# Binding the polar strands and glycine-rich loop of a BolA-like protein

This site on a BolA-like protein from Dothideomycetes poses an awkward chemical problem. Its strands mix acidic, basic and amide side chains with only scattered hydrophobic ones, and a neighbouring glycine-rich loop offers mostly backbone. A binder has to compete with water for those polar groups while covering what nonpolar surface there is.

Target sequence: MKLYSSASAVEAPDYLSEAERKVFTIIQEGLQPTKLEVQDISGGCGSMYGIDIVSEKFVGLPVIKQHRLVNQVLGEEIKKWHGVQLKTKAP

Starting antibody Fv: VH: EVQLLESGGGLVQPGGSLRLSCAASGFTFSEYLMSWVRQAPGKGLEWVSSISRGGGRTYYADSVKGRFTISRDNSKNTLYLQMNSLRAEDTAVYYCARAEGTDSNSIGAMDVWGQGTTVTVSS VL: QAVLTQPASLSASPGASASLTCTLRSGIGVGIYVIYWYQQKPGSPPQYLLRYFSDSHKQQGSGVPSRFSGSKDASANAGILLISGLQSEDEADYYCMIRHRQRAVFGGGTKLTVL

Co-folded model of the target and the binder:
């Protein structure tokens, strides 16, 4: 029997801007979220983001460590931003 | 000095068509996203459609998608709304609004509004 | 399920404060949204008041008095418009708006009466 896990594979919505899609893809690949919302909150400048993430990788972590993990996954991308608001949760 | 002036409203039968125009003056029209927002009699505001600075991206409310087409002519400083297959529930005052944002498809503050043009769809 | 919910009406006395709420639907968290506010007086088009994301990321509309301010109540999942020092000309309809899935979404509006 060939089983493929699709529970962790959220698809990038077609309404995302190019910048939002880039951020979405980085988090999708690094955290395999079951829920992911990415929003440019800088009026389209790509310099501030609001991000809502649900991931199995957050299980057992306090919020501070969940945010550190997100920051690590974003890597060089987050260094370009003026700010980020994170909402993280384990399933 | 910054002004938006809508025109083209009127009385039309269900199934009919109407084209709204919005003339812009007093600002660099091509640097702004533009929106149409409508308000049915005695009701609240309903966003209808938005268009990017260059016109390359358009967005529609589900209630009008497939029937309405937003466009702009930056050389004439004019925003348009082509309304086809009109229904009674499309009866409203239609406002033209200037919005802050960039071509990365953000819809921001609608900081300048026209006075509106009235569309009545009645048999 | 409406995306944004506003109470239909609110009354307050001159000189008092009014707190107008804009509640986001379950599953949509206020913490990652910019909340935009508009005022509309009878017979007139809406006028932009302000937007609020956080105390460090907000903007007052041109010519809008500082007695209008925005905030959020995370426990209620709501944006808040505070109008202090109420004046008779503040009697109007007030709409909140968010950008949700690249679409502008308005609340149903609150009629503020100043008695």
């Amino acid at each position: 029997m060939k089983l493929y896990s699709s529970a962790s594979a959220v698809e990038a919505p077609d309404y995302l801007s190019e910048a939002e899609r880039k951020v979405f893809t980085i988090i999708q690949e690094g955290l395999q979220p079951t829920k992911l919302e990415v929003q440019d909150i800088s009026g389209g400048c790509g310099s501030m983001y609001g991000i809502d993430i649900v991931s199995e990788k957050f299980v057992g972590l306090p919020v501070i460590k969940q945010h550190r993990l997100v920051n690590q996954v974003l890597g060089e991308e987050i260094k370009k931003w003026h700010g980020v608001q994170l909402k993280t949760k384990a399933p | 000095e910054v002004q938006l002036l809508e025109s083209g409203g009127g009385l039309v039968q269900p199934g009919g068509s109407l084209r709204l125009s919005c003339a812009a003056s007093g600002f660099t029209f091509s640097e702004y996203l533009m929106s149409w927002v409508r308000q049915a009699p005695g009701k609240g505001l309903e966003w209808v459609s938005s268009i990017s600075r260059g016109g390359g991206r358009t967005y529609y409310a589900d209630s009008v998608k497939g029937r309405f087409t937003i466009s702009r002519d930056n050389s004439k400083n004019t925003l348009y709304l082509q309304m086809n297959s009109l229904r009674a529930e499309d009866t409203a005052v239609y406002y033209c609004a200037r919005a802050e944002g960039t071509d990365s498809n953000s819809i921001g503050a609608m900081d300048v509004w026209g006075q509106g043009t009235t569309v009545t769809v009645s048999s | 399920q409406a995306v944004l919910t506003q109470p239909a009406s609110l009354s307050a006395s001159p000189g008092a404060s009014a707190s107008l709420t804009c509640t986001l639907r379950s599953g949509i968290g206020v913490g990652i949204y910019v909340i935009y506010w508009y005022q509309q007086k009878p017979g007139s088009p809406p006028q932009y008041l302000l937007r609020y994301f956080s105390d460090s990321h907000k903007q007052q509309g041109s010519g809008v008095p500082s007695r209008f301010s925005g905030s959020k109540d995370a426990s209620a999942n709501a944006g808040i418009l505070l109008i202090s020092g109420l004046q008779s000309e503040d009697e109007a309809d007030y709409y909140c708006m968010i950008r949700h899935r690249q679409r502008a979404v308005f609340g149903g509006g609150t009629k503020l009466t100043v008695l």

All structures and shifts in binding described here are computed, and none has been checked by experiment. HC and LC mark the binder's heavy and light chains, each numbered sequentially and not by an antibody scheme. Each variant is built on and compared with the parent sequence, meaning the best design up to that point.

## The light chain around target I41

LC V34F puts an aromatic ring in place of a CDR-L1 valine that rests against target I41. Predicted affinity following this change turns out far lower, so valine stays.

The variant cannot be placed on the target with confidence, which leaves no new contacts to inspect. A reasonable guess is that the space beside target I41 suits a compact branched side chain and cannot take a ring.

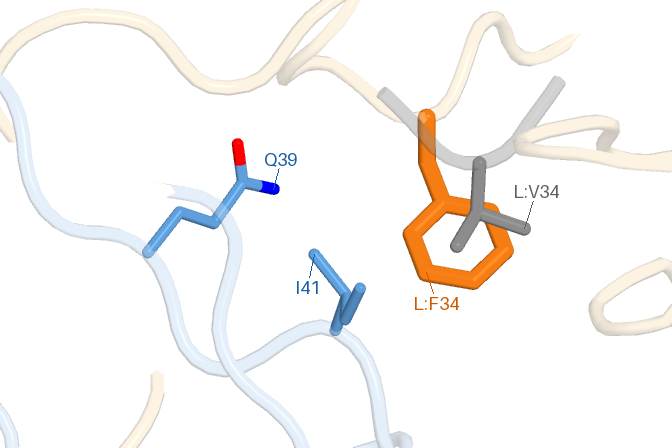
LC V34F beside target Q39 and I41, with the old side chain in gray, the new one in orange and target residues in blue. Throughout, dashed lines are the polar contacts of just the one model drawn; the text follows the consensus of the predictions, so the two can differ.

LC H57I replaces a CDR-L2 histidine that hydrogen bonds to the backbone of target I41 and lies against target M48. The change is predicted to render the binder far less potent at binding the target, and histidine is kept.

Again no reliable bound arrangement emerges. Isoleucine might suit a methionine neighbour, but its side chain cannot hydrogen bond, so the loss of that polar anchor is a likely cause.

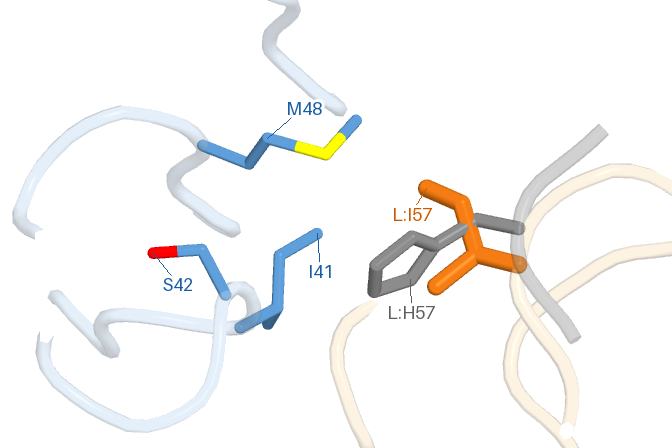
LC H57I with target I41, S42 and M48.

## CDR-H3 at the glycine-rich loop

HC S104L swaps out a serine that touches target G44 and hydrogen bonds to its backbone. In simulations of the complex, this variant is predicted to bind less favorably than the parent sequence, which keeps its serine.

The modelled complex is too uncertain to assign contacts to the leucine. A small hydroxyl is a natural partner for exposed backbone, and leucine probably gives up that bond while adding bulk.

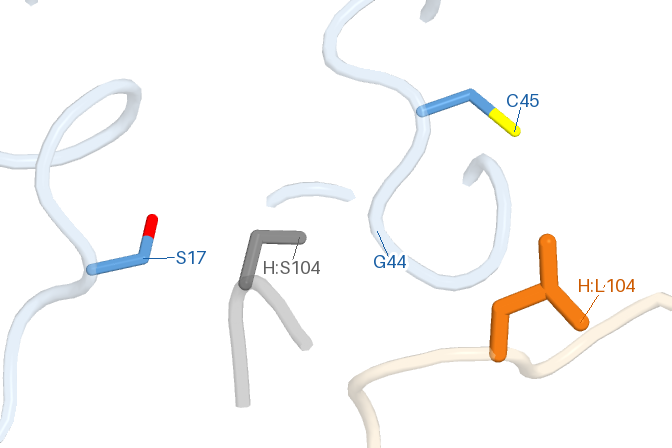
HC S104L laid onto the pose of the parent sequence, with target S17, G44 and C45.

## The light chain near target Y15 and Q85

LC Q102W enlarges a CDR-L3 glutamine that sits against target Y15. With this variant, binding is expected to stay about level with the parent sequence, and the change is not carried forward.

Tryptophan also leans on target Y15. Nearby, LC R99 loses its hydrogen bond to the backbone of target D40, while its own backbone gains one to target Q39. The larger ring appears to bring no net benefit.

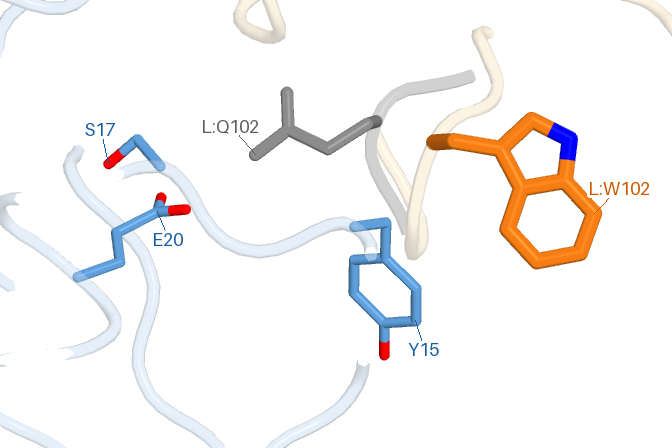
LC Q102W with target Y15, S17 and E20.

LC G31D adds a carboxylate where a CDR-L1 glycine only grazes target Q85. As a result, predicted affinity increases, and LC D31 joins the parent sequence.

The aspartate makes only glancing contact with target Q85 and K87, while LC Y33 now settles against target E37. Attraction to the lysine's positive charge may help, as may a loop less flexible than it was with glycine.

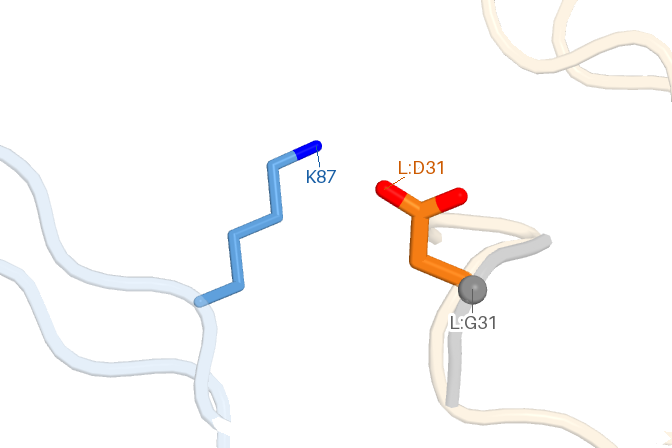
LC G31D with target K87.

LC Q102N shortens the CDR-L3 glutamine by one methylene. In the current parent sequence, that glutamine touches target Y15 and also hydrogen bonds to its backbone. Per the model, binding moves upward, so LC N102 is carried forward with LC D31.

Asparagine makes the same contacts, so they do not explain the gain. Perhaps the shorter amide gives up less freedom of motion when it binds.

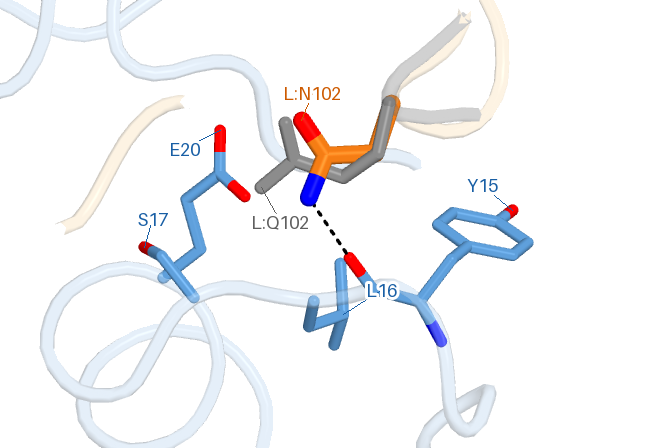
LC Q102N with target Y15, L16, S17 and E20.

## CDR-L1 across the strands

LC G29N puts an amide on a glycine that has no consistent contact with the target. Computed affinity following the change turns out higher, and the parent sequence now carries LC G29N+G31D+Q102N.

The asparagine lies against target K87. In addition, the backbone of LC G27 hydrogen bonds to target K35, and LC I32 reaches target D52. This suggests that the benefit comes partly from the whole loop seating better on the strands.

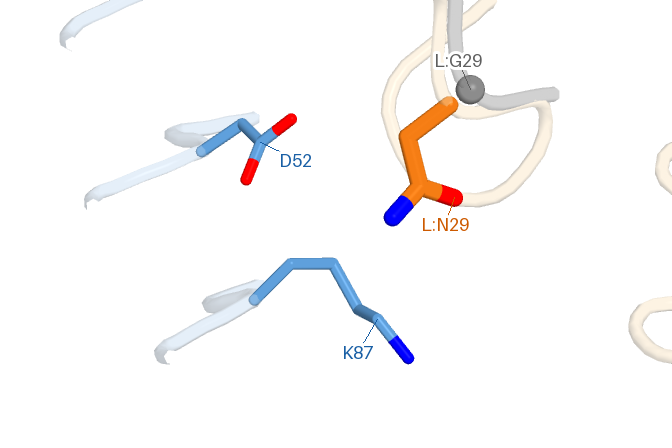
LC G29N with target D52 and K87.

LC N29K exchanges that asparagine, the neighbour of target K87, for a longer, positively charged side chain. In the prediction, this renders the binder less potent, so asparagine stays.

The new lysine ends up close to target K35, and LC I32 loses touch with target D52. Repulsion between like charges is the likely problem, and a new contact between HC N105 and target G43 does not make up for it.

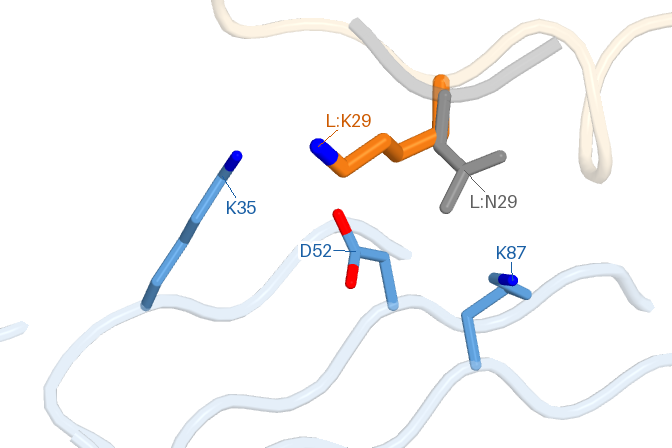
LC N29K with target K35, D52 and K87.

LC G27A adds a methyl group to the glycine whose backbone bonds to target K35. In simulations, the variant is predicted to bind about as favorably as the parent sequence, which retains glycine.

The hydrogen bond survives, and HC N105 picks up contact with target G43. An interaction made through the backbone can plausibly tolerate a small side chain without profiting from it.

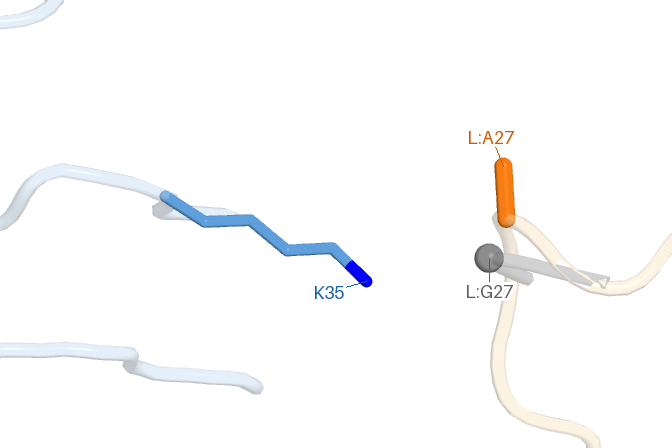
LC G27A with target K35.

LC I32V trims a carbon from an isoleucine that spans target E37, G50, I51 and D52. Once it is trimmed, binding is expected to decrease relative to the parent sequence, and isoleucine is kept.

Valine still covers target G50 and I51 but no longer reaches E37 or D52. Even acidic residues have carbon surface to pack against, and isoleucine seems to have the length to use it.

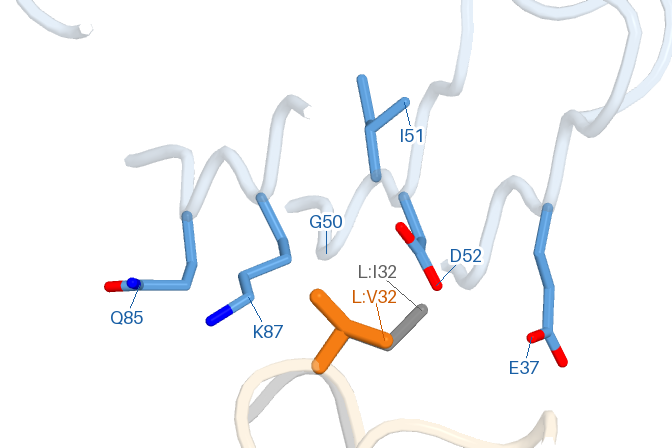
LC I32V with target E37, G50, I51, D52, Q85 and K87.

## Around target G43, E37 and Y15

HC G101N gives a side chain to a CDR-H3 glycine that just brushes target G43. As a result, modelled affinity decreases, and the change is dropped.

Asparagine hardly engages target G43 either. HC S106 gains contact there, but HC T102 loses its hydrogen bonds to the backbone of target G43 and G44, and LC N102 loses its packing against target Y15. The glycine probably permits a loop shape that lines up its neighbour.

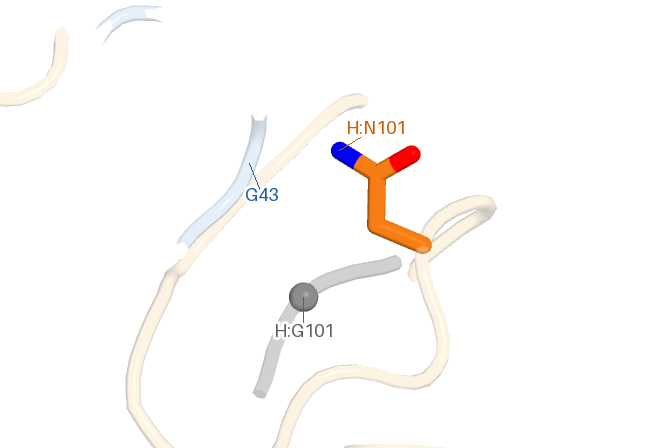
HC G101N with target G43.

LC Y33K replaces a CDR-L1 tyrosine that hydrogen bonds to target E37 and lies across both E37 and Q39. Per the model, binding moves sharply downward from the parent sequence, so tyrosine stays.

Lysine does form a salt bridge with target E37 and a hydrogen bond to target Q39. However, the ring's packing is gone, as is a hydrogen bond from LC R99 to target Q39. Charged groups are costly to strip of water, and the new pairing apparently cannot repay those losses.

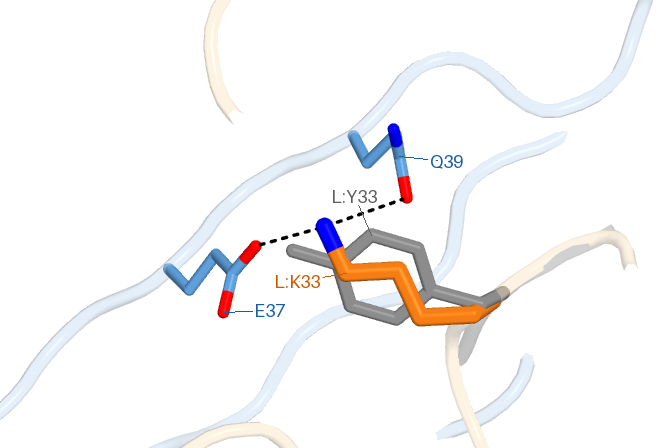
LC Y33K with target E37 and Q39.

LC R101L puts a hydrophobic side chain in place of a CDR-L3 arginine resting on target Y15. Predicted affinity following the swap turns out lower, and arginine remains.

Leucine touches the same tyrosine, so the contacts offer no clear explanation. Arginine's reach, or the attraction of its charge to an aromatic ring, could matter.

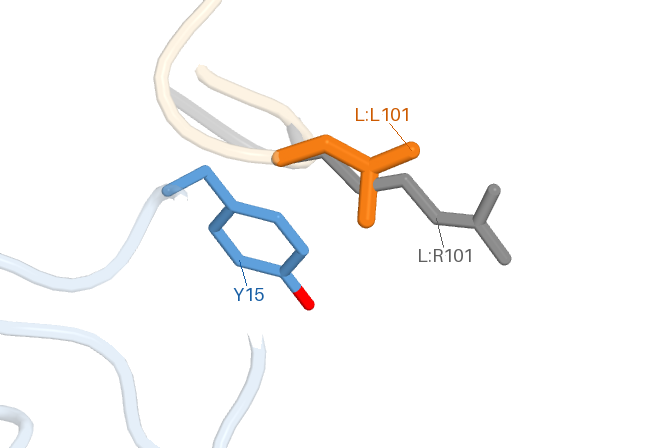
LC R101L with target Y15.

## Beside target K87 and the glycine-rich loop

LC N29Y places an aromatic ring where asparagine meets target K87. This is predicted to render the binder less potent than the parent sequence, which keeps asparagine.

Tyrosine contacts target D52 as well as K87, but its neighbours pay for it. LC D31 loses the salt bridge that it makes with target K87 in the current parent sequence, and LC Y33 loses its hydrogen bond and packing with target E37. The ring probably displaces a network worth more than its own added contact.

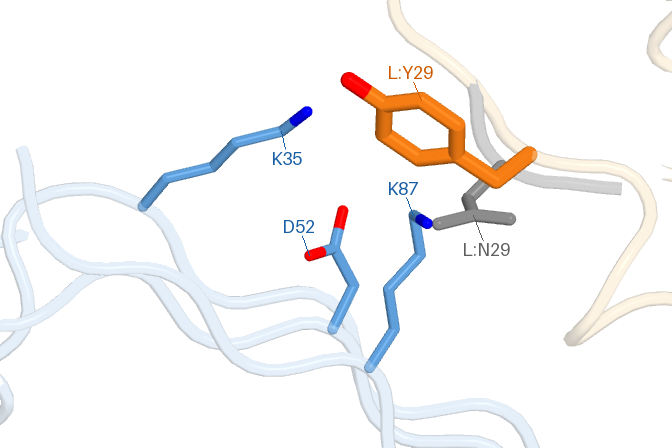
LC N29Y with target K35, D52 and K87.

HC G101R installs a long, charged side chain at the glycine that skims target G43. From simulations of the complex, the variant is expected to bind less favorably than the parent sequence, and glycine is retained.

Arginine does press against target G43, but HC T102 again loses its hydrogen bonds to the backbone of target G43 and G44. The same loss with such different side chains as asparagine and arginine suggests that this position needs glycine's small size or backbone freedom.

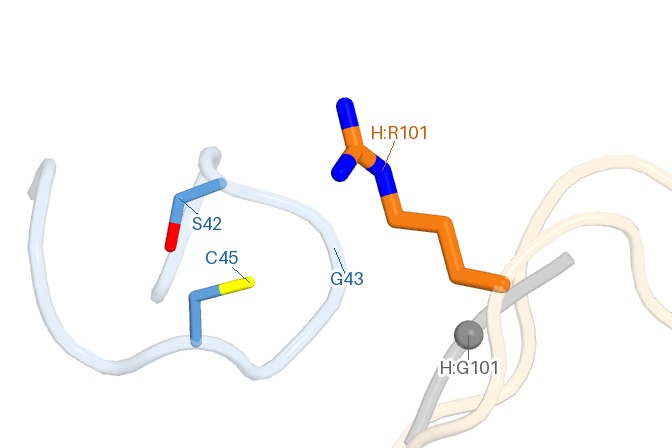
HC G101R with target S42, G43 and C45.

## The interface as a whole

The best design of the series is LC G29N+G31D+Q102N. It is predicted to bind far better than the starting Fv, and its interface is modelled with confidence.

Its sequence: VH: EVQLLESGGGLVQPGGSLRLSCAASGFTFSEYLMSWVRQAPGKGLEWVSSISRGGGRTYYADSVKGRFTISRDNSKNTLYLQMNSLRAEDTAVYYCARAEGTDSNSIGAMDVWGQGTTVTVSS VL: QAVLTQPASLSASPGASASLTCTLRSGINVDIYVIYWYQQKPGSPPQYLLRYFSDSHKQQGSGVPSRFSGSKDASANAGILLISGLQSEDEADYYCMIRHRNRAVFGGGTKLTVL

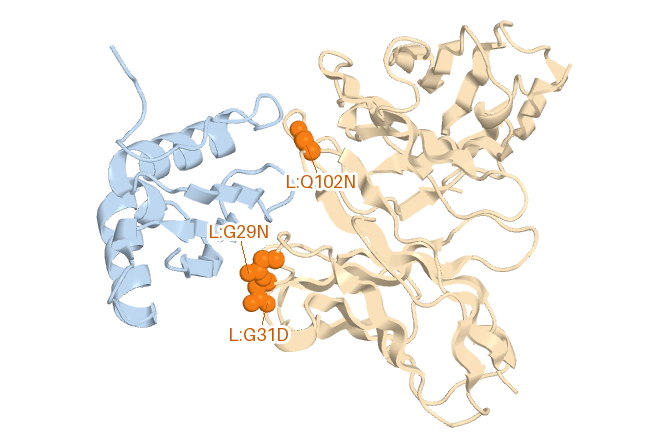
The whole final complex, with the target in pale blue, the binder in pale orange and the side chains that differ from the start as orange spheres.

On the strands, the predictions favor short polar residues beside target K87: an amide at LC 29 and a carboxylate at LC 31. They also favor a full-length isoleucine at LC 32 and a tyrosine at LC 33 lying over target E37 and Q39. Around target I41, where LC F53 also packs, they prefer a compact valine at LC 34 and a hydrogen-bonding histidine at LC 57. The changes at LC 33, 34 and 57 carry the largest predicted penalties.

At target Y15, the favored pair is arginine at LC 101 and asparagine at LC 102. Nearby LC R99 forms a salt bridge with target E20 and bonds to Q39, although no variant tests it. At the glycine-rich loop, the predictions favor hydrogen bonds to the target backbone from HC T102 and S104, with glycine kept at HC 101.

The changes to avoid, as modelled, are added bulk at LC 34 or HC 101, a positive charge or large ring at LC 29, and hydrophobic replacements for side chains that bond to the target backbone. A new salt bridge or packing contact has to be weighed against what the neighbouring residues lose.